Interviewer: What is the target?

Designer: It is a dinitrogenase iron-molybdenum cofactor biosynthesis domain-containing protein from Thermofilum pendens, possibly just one domain of it. The site spans a short strand and the neighbouring loops and helices, mostly in the C-terminal half.

Interviewer: The target sequence is: MKVLVPAVRVNDSLLLAPSADVCPLYAVYELEKGGFKLVKVVASRGSGSSALREAVESERPDIVIVPEAAEVRELEMLGVGVCRSRELEVEKALRELGGTPP

The starting binder, a nanobody, is: QVQLVESGGGLVQAGGSLRLSCAASGRTSSIRRVGWFRQAPGKERDIVAAITASDGSTYYADSVKGRFTISRDNAKNTVYLQMNSLKPEDTAVYYCNANYLGGSGRYLLPSWGQGTQVTVSS

Predicted structure:
Amino acid sequence: MKVLVPAVRVNDSLLLAPSADVCPLYAVYELEKGGFKLVKVVASRGSGSSALREAVESERPDIVIVPEAAEVRELEMLGVGVCRSRELEVEKALRELGGTPP
Amino acid sequence: QVQLVESGGGLVQAGGSLRLSCAASGRTSSIRRVGWFRQAPGKERDIVAAITASDGSTYYADSVKGRFTISRDNAKNTVYLQMNSLKPEDTAVYYCNANYLGGSGRYLLPSWGQGTQVTVSS
């Protein structure tokens, strides 16, 4: 299962970005039974509301993890799954998602 | 879990009409949105139209506005795409997609049909 996460790098950790569109990078993970694996990190290329759409179209994830308050209307139109998370750390959000796979 | 089956594709002359159907089964009450997407040979899959479960709000790609109409029949758990004034550039495999709620409402998960071919001849 391929997961896209809007992220901010802080030291050697990835934190969930507060906005899915206004973020410096997107992290791509492969989620398997019992774990997850960082596949790559890509720089955000869009300006404003197009960044998430471009990342989804380029990476073709099964699910995007977003902060709980994120606007998700555009994601719903893209046909991608959405997981809302209150976690600050990307890896905690991935562990939360791994507990309820599709 | 939600399963989708498309039907109604075929060969039609330019200017003609087709109606596609998308029958949903499984946990259909959890569906939040049904959409139609299309993929022409050598191209990416693009959204065509969508309808929300909550209030029936619709979306149409600019290339199909005024020609295509999405509608639903909740009693049959079926969503339709009425395609009028068809053009050769509408030729594609058409896919039905649903986003449905999983978990305790924190997950919006996708489901896809297998696709139905639409071919528009000039």

How should I read your answers?

Designer: Every structure and outcome is a computational prediction about the interface, not a measurement. Numbering runs sequentially along each chain, without an antibody scheme. Each design is compared with the template, meaning the best design so far. The starting nanobody has no reliable docked position, so its contacts are unknown.

Interviewer: Take leucine in place of Arg33 in CDR1, with glutamate in place of Leu108 in CDR3. Is binding better or worse?

Designer: Worse; predicted binding drops. The binder still has no dependable placement, and the two swaps cannot be judged separately.

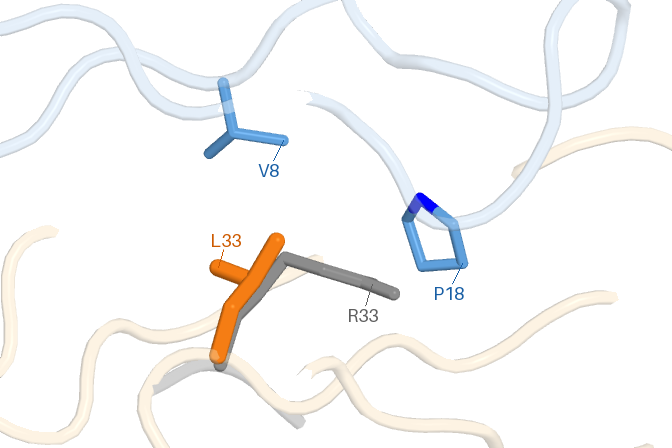
Leucine in place of Arg33 near target Val8 and Pro18, with the old binder laid onto the new pose, the old side chain gray, the new one orange and the target's residues blue. Here and below, any dashes link polar atoms that lie close in one sampled model; only those that persist from model to model count as bonds in the text.

Interviewer: What does aspartate in place of Tyr107, in CDR3, do to engagement?

Designer: Probably nothing. Exchanging the ring for a small acid leaves the prediction about the same and the pose unresolved.

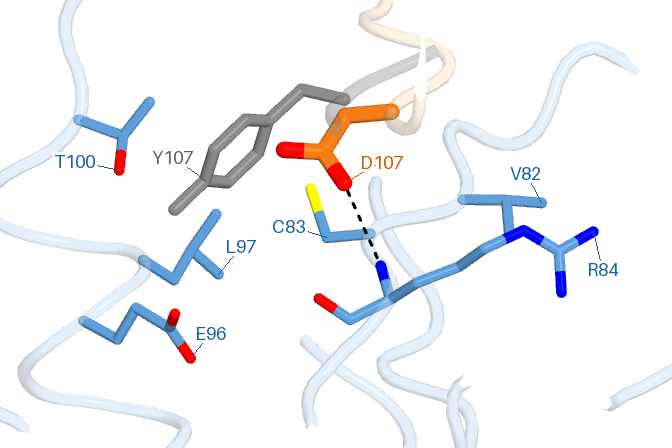
Aspartate in place of Tyr107, with target Cys83, Arg84, Glu96 and Leu97.

Interviewer: Does threonine in place of Pro110, also in CDR3, favour binding or disfavour it?

Designer: The prediction disfavours it. Removing proline can loosen a loop, but without a trustworthy pose that is only a guess.

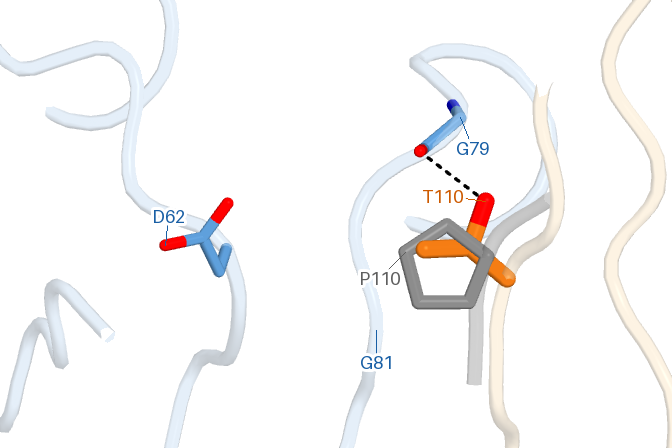
Threonine in place of Pro110, with target Asp62, Gly79 and Gly81.

Interviewer: Would tyrosine in place of Pro110 bind better or worse?

Designer: Worse, by prediction. The large aromatic side chain yields no settled pose, so there are no contacts to explain the drop.

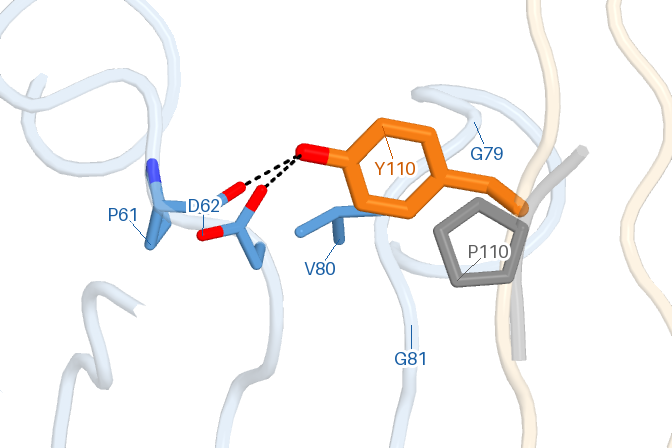
Tyrosine in place of Pro110, with target Pro61, Asp62 and Val80.

Interviewer: What follows from threonine in place of Arg106 with tryptophan in place of Tyr107?

Designer: Probably weaker engagement, with the docking still uncertain. CDR3 loses a charge and gains bulk, and either could be responsible.

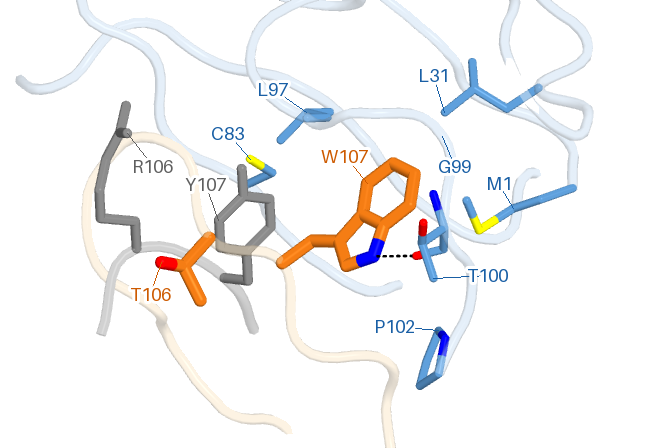
Threonine in place of Arg106 and tryptophan in place of Tyr107, with target Cys83, Leu97, Thr100 and Pro102.

Interviewer: Is phenylalanine in place of Leu108 favourable?

Designer: It is predicted to disfavour binding. The position stays hydrophobic and becomes larger, but no credible pose shows why that hurts.

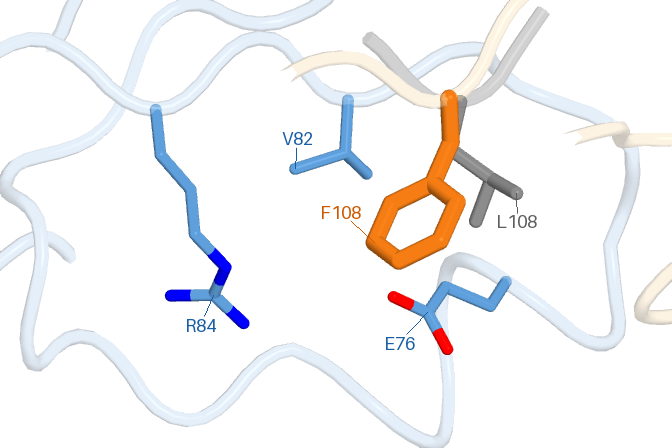
Phenylalanine in place of Leu108, with target Glu76, Val82 and Arg84.

Interviewer: Suppose I am considering alanine in place of Arg106. Better or worse?

Designer: Worse; computed binding falls. The pose remains uncertain, though this single swap suggests that arginine's length or charge is useful.

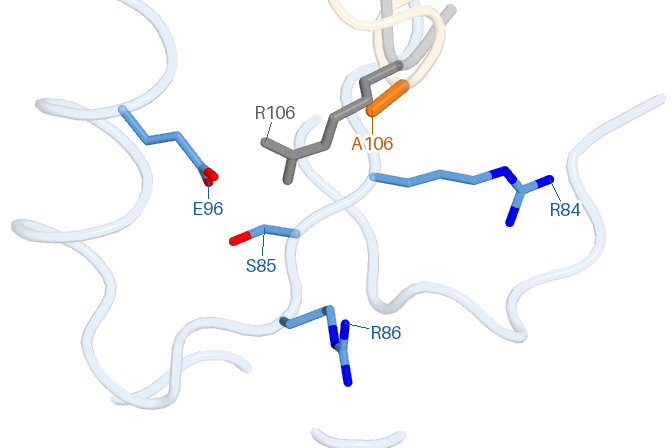
Alanine in place of Arg106, with target Arg84, Ser85 and Glu96.

Interviewer: How does methionine in place of Tyr107 affect engagement?

Designer: Engagement is probably stronger, and this design becomes the template. A credible pose appears, with Met107 against the target's Cys83, Leu97 and Thr100. A flexible, nonpolar chain may fit that patch in a way that a rigid ring or a charged aspartate cannot.

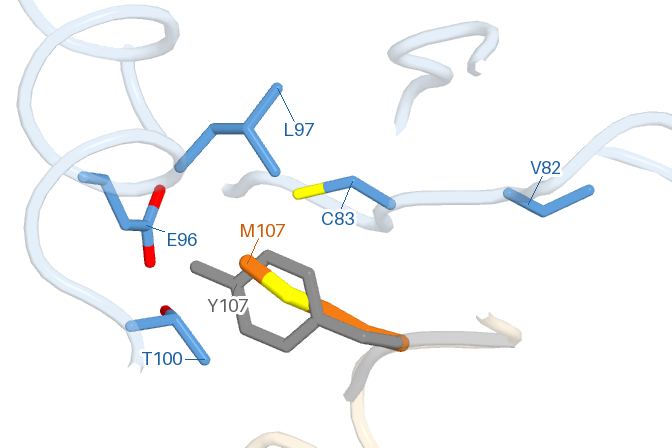
Methionine in place of Tyr107, with target Cys83, Leu97 and Thr100.

Interviewer: In this template, Leu108 rests on the target's Glu76 and Val82 and makes a backbone-to-backbone hydrogen bond with Val82. Does aspartate in place of Leu108 favour binding?

Designer: It disfavours predicted binding, and the pose becomes unreliable. Aspartate would bring a negative charge near Glu76 while giving up nonpolar contact, which plausibly unsettles the backbone pairing.

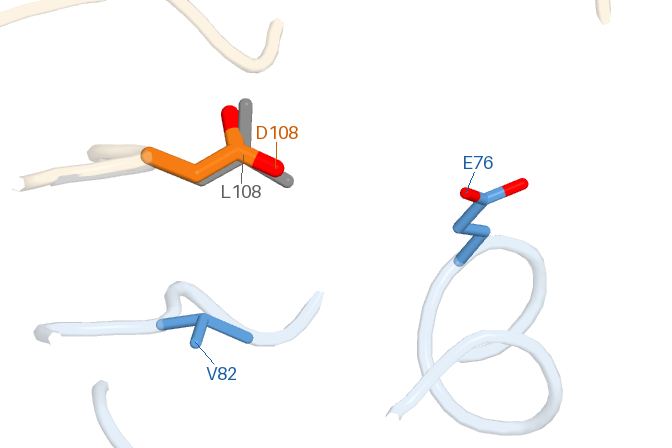
Aspartate in place of Leu108, with target Glu76 and Val82.

Interviewer: Asp55 in CDR2 only grazes the target's Arg73. Is asparagine in place of Asp55 better or worse?

Designer: Neither; the prediction is about the same, so the template stays. Asn55 has no consistent contact, and the binder's Leu108 loses its packing on the target's Glu76. The charge at 55 seems to contribute little.

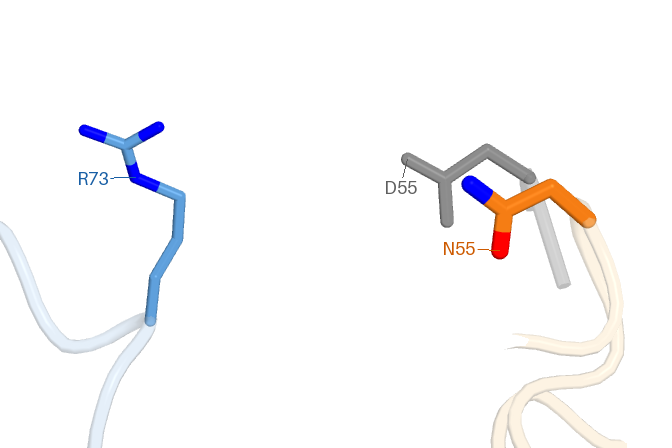
Asparagine in place of Asp55, with target Arg73.

Interviewer: Arg33 hydrogen-bonds to the backbone of the target's Glu76 and lies against Glu76 and Met77. What happens with leucine in place of Arg33 alone?

Designer: Probably much weaker engagement, and the model no longer places the binder reliably. Leucine's side chain cannot make that hydrogen bond and has less reach, so this template likely loses an anchor on the target's helix.

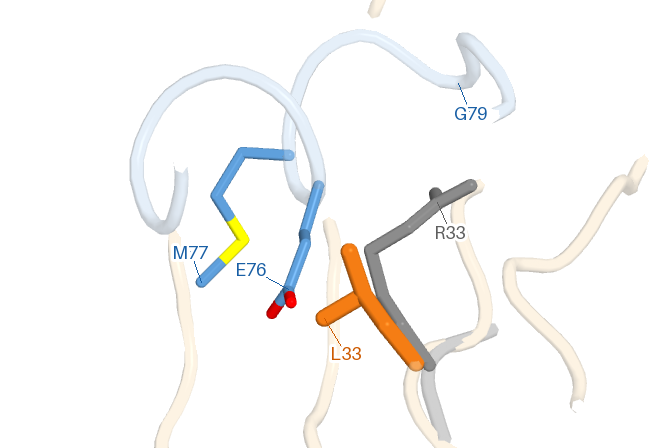
Leucine in place of Arg33, with the variant laid onto the earlier pose beside target Glu76, Met77 and Gly79.

Interviewer: Tyr59 in CDR2 touches the target's Met77, while Leu108 sits against Glu76 and Val82. Is alanine in place of Tyr59, with methionine in place of Leu108, favourable?

Designer: The pair is strongly disfavoured in the prediction, and no firm pose remains. Removing the ring could uncover Met77, and methionine could disturb the pairing with Val82. Their shares are unknown.

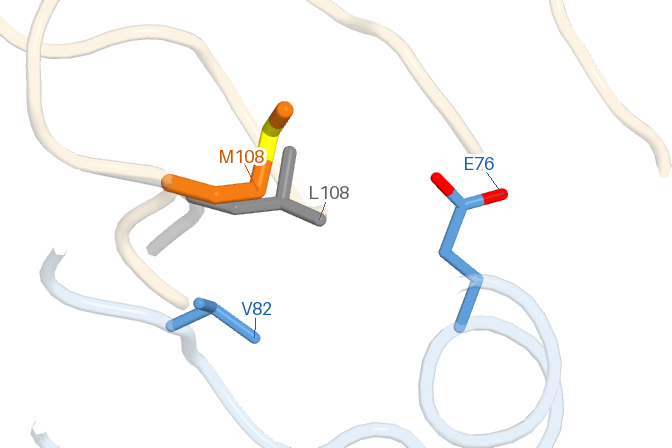
Methionine in place of Leu108, with target Glu76 and Val82.

Interviewer: Ser57 in CDR2 just brushes the target's Arg73. Would leucine in place of Ser57 bind better or worse?

Designer: Neither; expected binding is about the same, and the template is unchanged. Leu57 finds no lasting partner, so the added nonpolar surface apparently has nothing to cover.

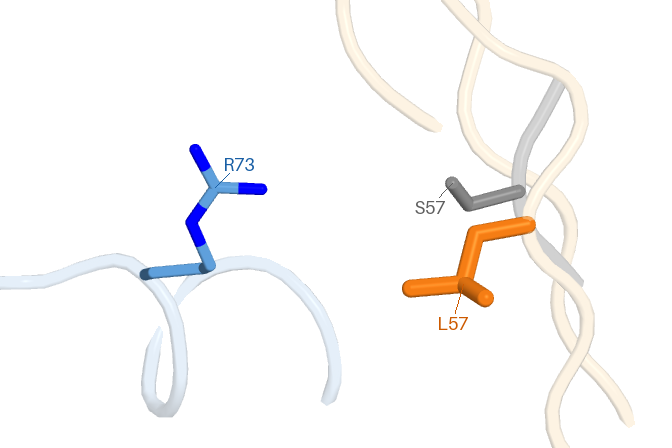
Leucine in place of Ser57, with target Arg73.

Interviewer: Arg33 holds the target's Glu76 and Met77, and Met107 meets Cys83, Leu97 and Thr100. What do you predict for lysine in place of Arg33 with tyrosine in place of Met107?

Designer: Probably weaker engagement, with the docking uncertain again. Undoing the methionine swap could be enough to explain that, so this does not tell us whether lysine can stand in for arginine.

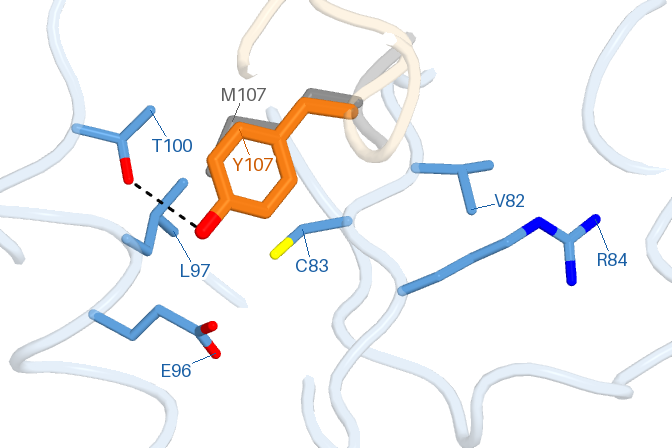
Tyrosine in place of Met107, with target Cys83, Leu97 and Thr100.

Interviewer: In CDR3, Asn97 lightly touches the target's Gly79, and Leu109 skims its Ile63. Does aspartate in place of Asn97, with valine in place of Leu109, favour binding?

Designer: It heavily disfavours predicted binding, leaving no dependable pose. Such faint contacts do not explain so large a loss. A charge beside the target's backbone or a changed CDR3 shape might.

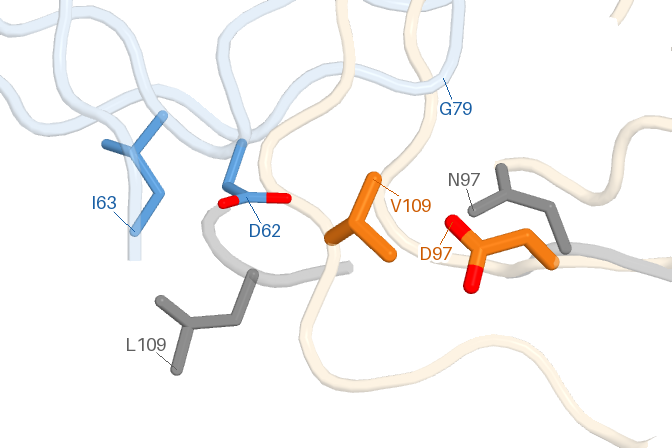
Aspartate in place of Asn97 and valine in place of Leu109, with the variant laid onto the earlier pose beside target Asp62, Ile63 and Gly79.

Interviewer: Asn99 in CDR3 hydrogen-bonds to the backbone of the target's Val80. Is leucine in place of Asn99 better or worse?

Designer: Better; predicted binding improves, and this becomes the template, keeping Met107. Leu99 settles against the target's Glu76 and Gly79, and the binder's Asn97 now packs on Gly79 too. Glycine leaves the backbone accessible, and covering it snugly seems to outweigh the lost hydrogen bond.

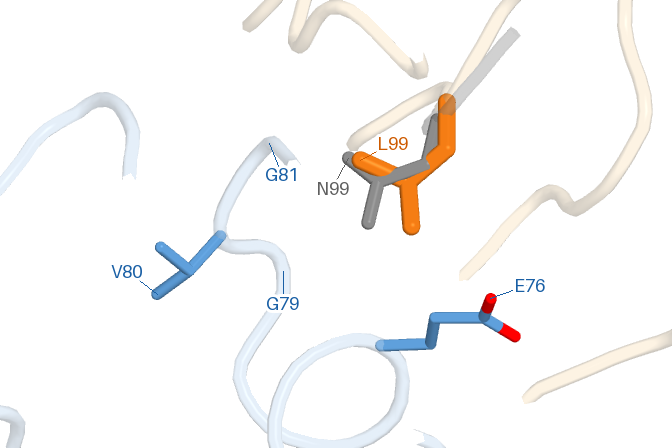
Leucine in place of Asn99, with target Glu76, Gly79 and Val80.

Interviewer: Leu108 now touches the target's Glu76 and pairs with the Val82 backbone, while Pro110 rests on Ile63. What follows from threonine in place of Leu108 with serine in place of Pro110?

Designer: Probably stronger engagement, so both swaps join the template. Thr108 keeps the backbone bond to Val82. Ser110 hydrogen-bonds to the backbone of the target's Gly79 and lies against Val80.

The interface also shifts. The binder's Arg32 gains a salt bridge with the target's Glu76, while Arg33 stops packing on Glu76 and Met77, and Phe37 leaves Gly79. The binder's Glu44 comes against the target's like-charged Glu57. Threonine suits extended backbones, and a small serine may let the loop sit closer, but neither swap can be credited alone.

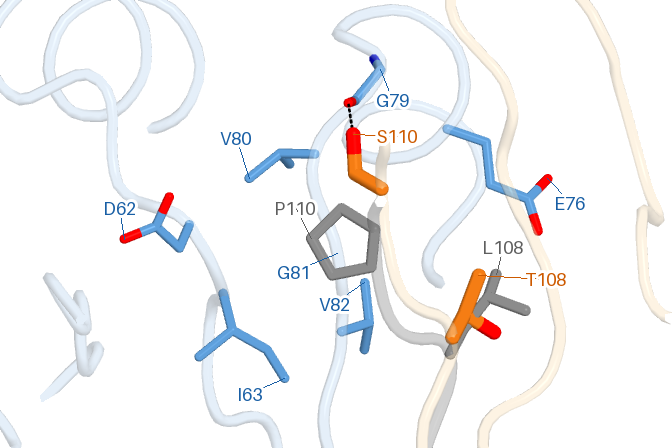
Threonine in place of Leu108 and serine in place of Pro110, with target Ile63, Glu76, Gly79, Val80 and Val82.

Interviewer: Asn97 and Ser110 now both hydrogen-bond to the backbone of the target's Gly79, packing on Gly79 and Val80 respectively. Is serine in place of Asn97, with proline in place of Ser110, favourable?

Designer: It is strongly disfavoured in the model. Ser97 hardly reaches Gly79, and Pro110 lies against the target's Asp62 and Ile63 instead. The binder's Arg32 loses its salt bridge, and Phe37 leaves the target's Met77. New contacts from the binder's Glu44 and Arg45 to the target's Arg60, and from Thr108 to the Val82 backbone, do not compensate. Losing both hydrogen bonds to Gly79 is a likely cause, though the swaps are not separated.

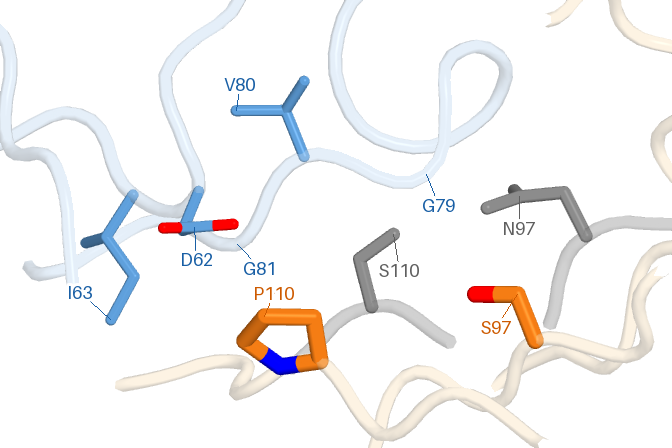
Serine in place of Asn97 and proline in place of Ser110, with target Asp62, Ile63, Gly79 and Val80.

Interviewer: Asp55 has no regular partner in this template. Would serine in place of Asp55 bind better or worse?

Designer: Neither; the prediction is about the same, and the template stays. Ser55 also has no stable contact. The binder's Arg32 loses its salt bridge with the target's Glu76, but Arg33 hydrogen-bonds to the Glu76 backbone, and the binder's Glu44 forms a salt bridge with the target's Arg53. These changes may roughly cancel.

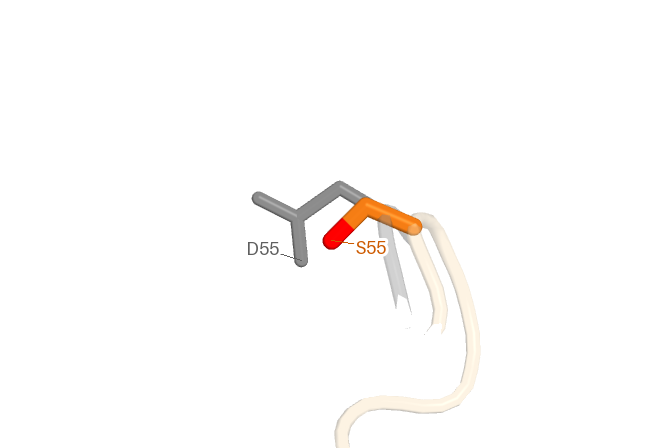
Serine in place of Asp55, with no target residue close enough to be drawn.

Interviewer: Which design is best overall?

Designer: The one with leucine in place of Asn99, methionine in place of Tyr107, threonine in place of Leu108 and serine in place of Pro110. It is predicted to bind far better than the start, with moderate confidence in the interface.

Its sequence is: QVQLVESGGGLVQAGGSLRLSCAASGRTSSIRRVGWFRQAPGKERDIVAAITASDGSTYYADSVKGRFTISRDNAKNTVYLQMNSLKPEDTAVYYCNALYLGGSGRMTLSSWGQGTQVTVSS

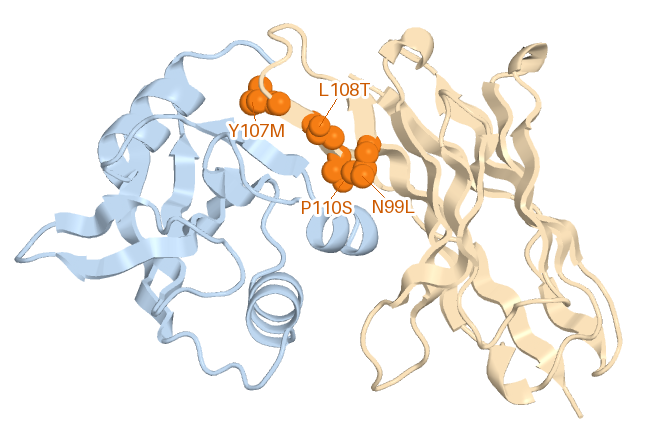
The whole final complex, with the target pale blue, the binder pale orange and the side chains that differ from the start as orange spheres.

Interviewer: So what does this target want from a binder?

Designer: The predictions favour a CDR3 that runs along the target's strand, with backbone hydrogen bonds from Arg106 to the target's Arg84 and from Thr108 to its Val82. Arg106 also forms a salt bridge with the target's Glu96. Position 107 suits a flexible, nonpolar side chain, with methionine finally covering the target's Ile63, Cys83, Thr100 and Pro102.

Around the target's Gly79, they favour leucine at binder position 99 for packing, and asparagine at 97 and serine at 110 for hydrogen bonds to the backbone. The binder's Phe37, Ile47 and Tyr59 cover the target's Met77, and Trp112 rests on Gly79. Its Arg32 and Asp46 form salt bridges with the target's Glu76 and Arg53.

They argue against aspartate or phenylalanine at binder position 108, leucine at 33 and alanine at 106. Threonine and tyrosine at 110 also fare poorly, at least in the starting design, while the swaps at 55 and 57 make little difference. Like charges remain close, with the binder's Glu44 and Asp46 near the target's Glu57 and its Arg45 near the target's Arg60, but whether relieving them would help is untested.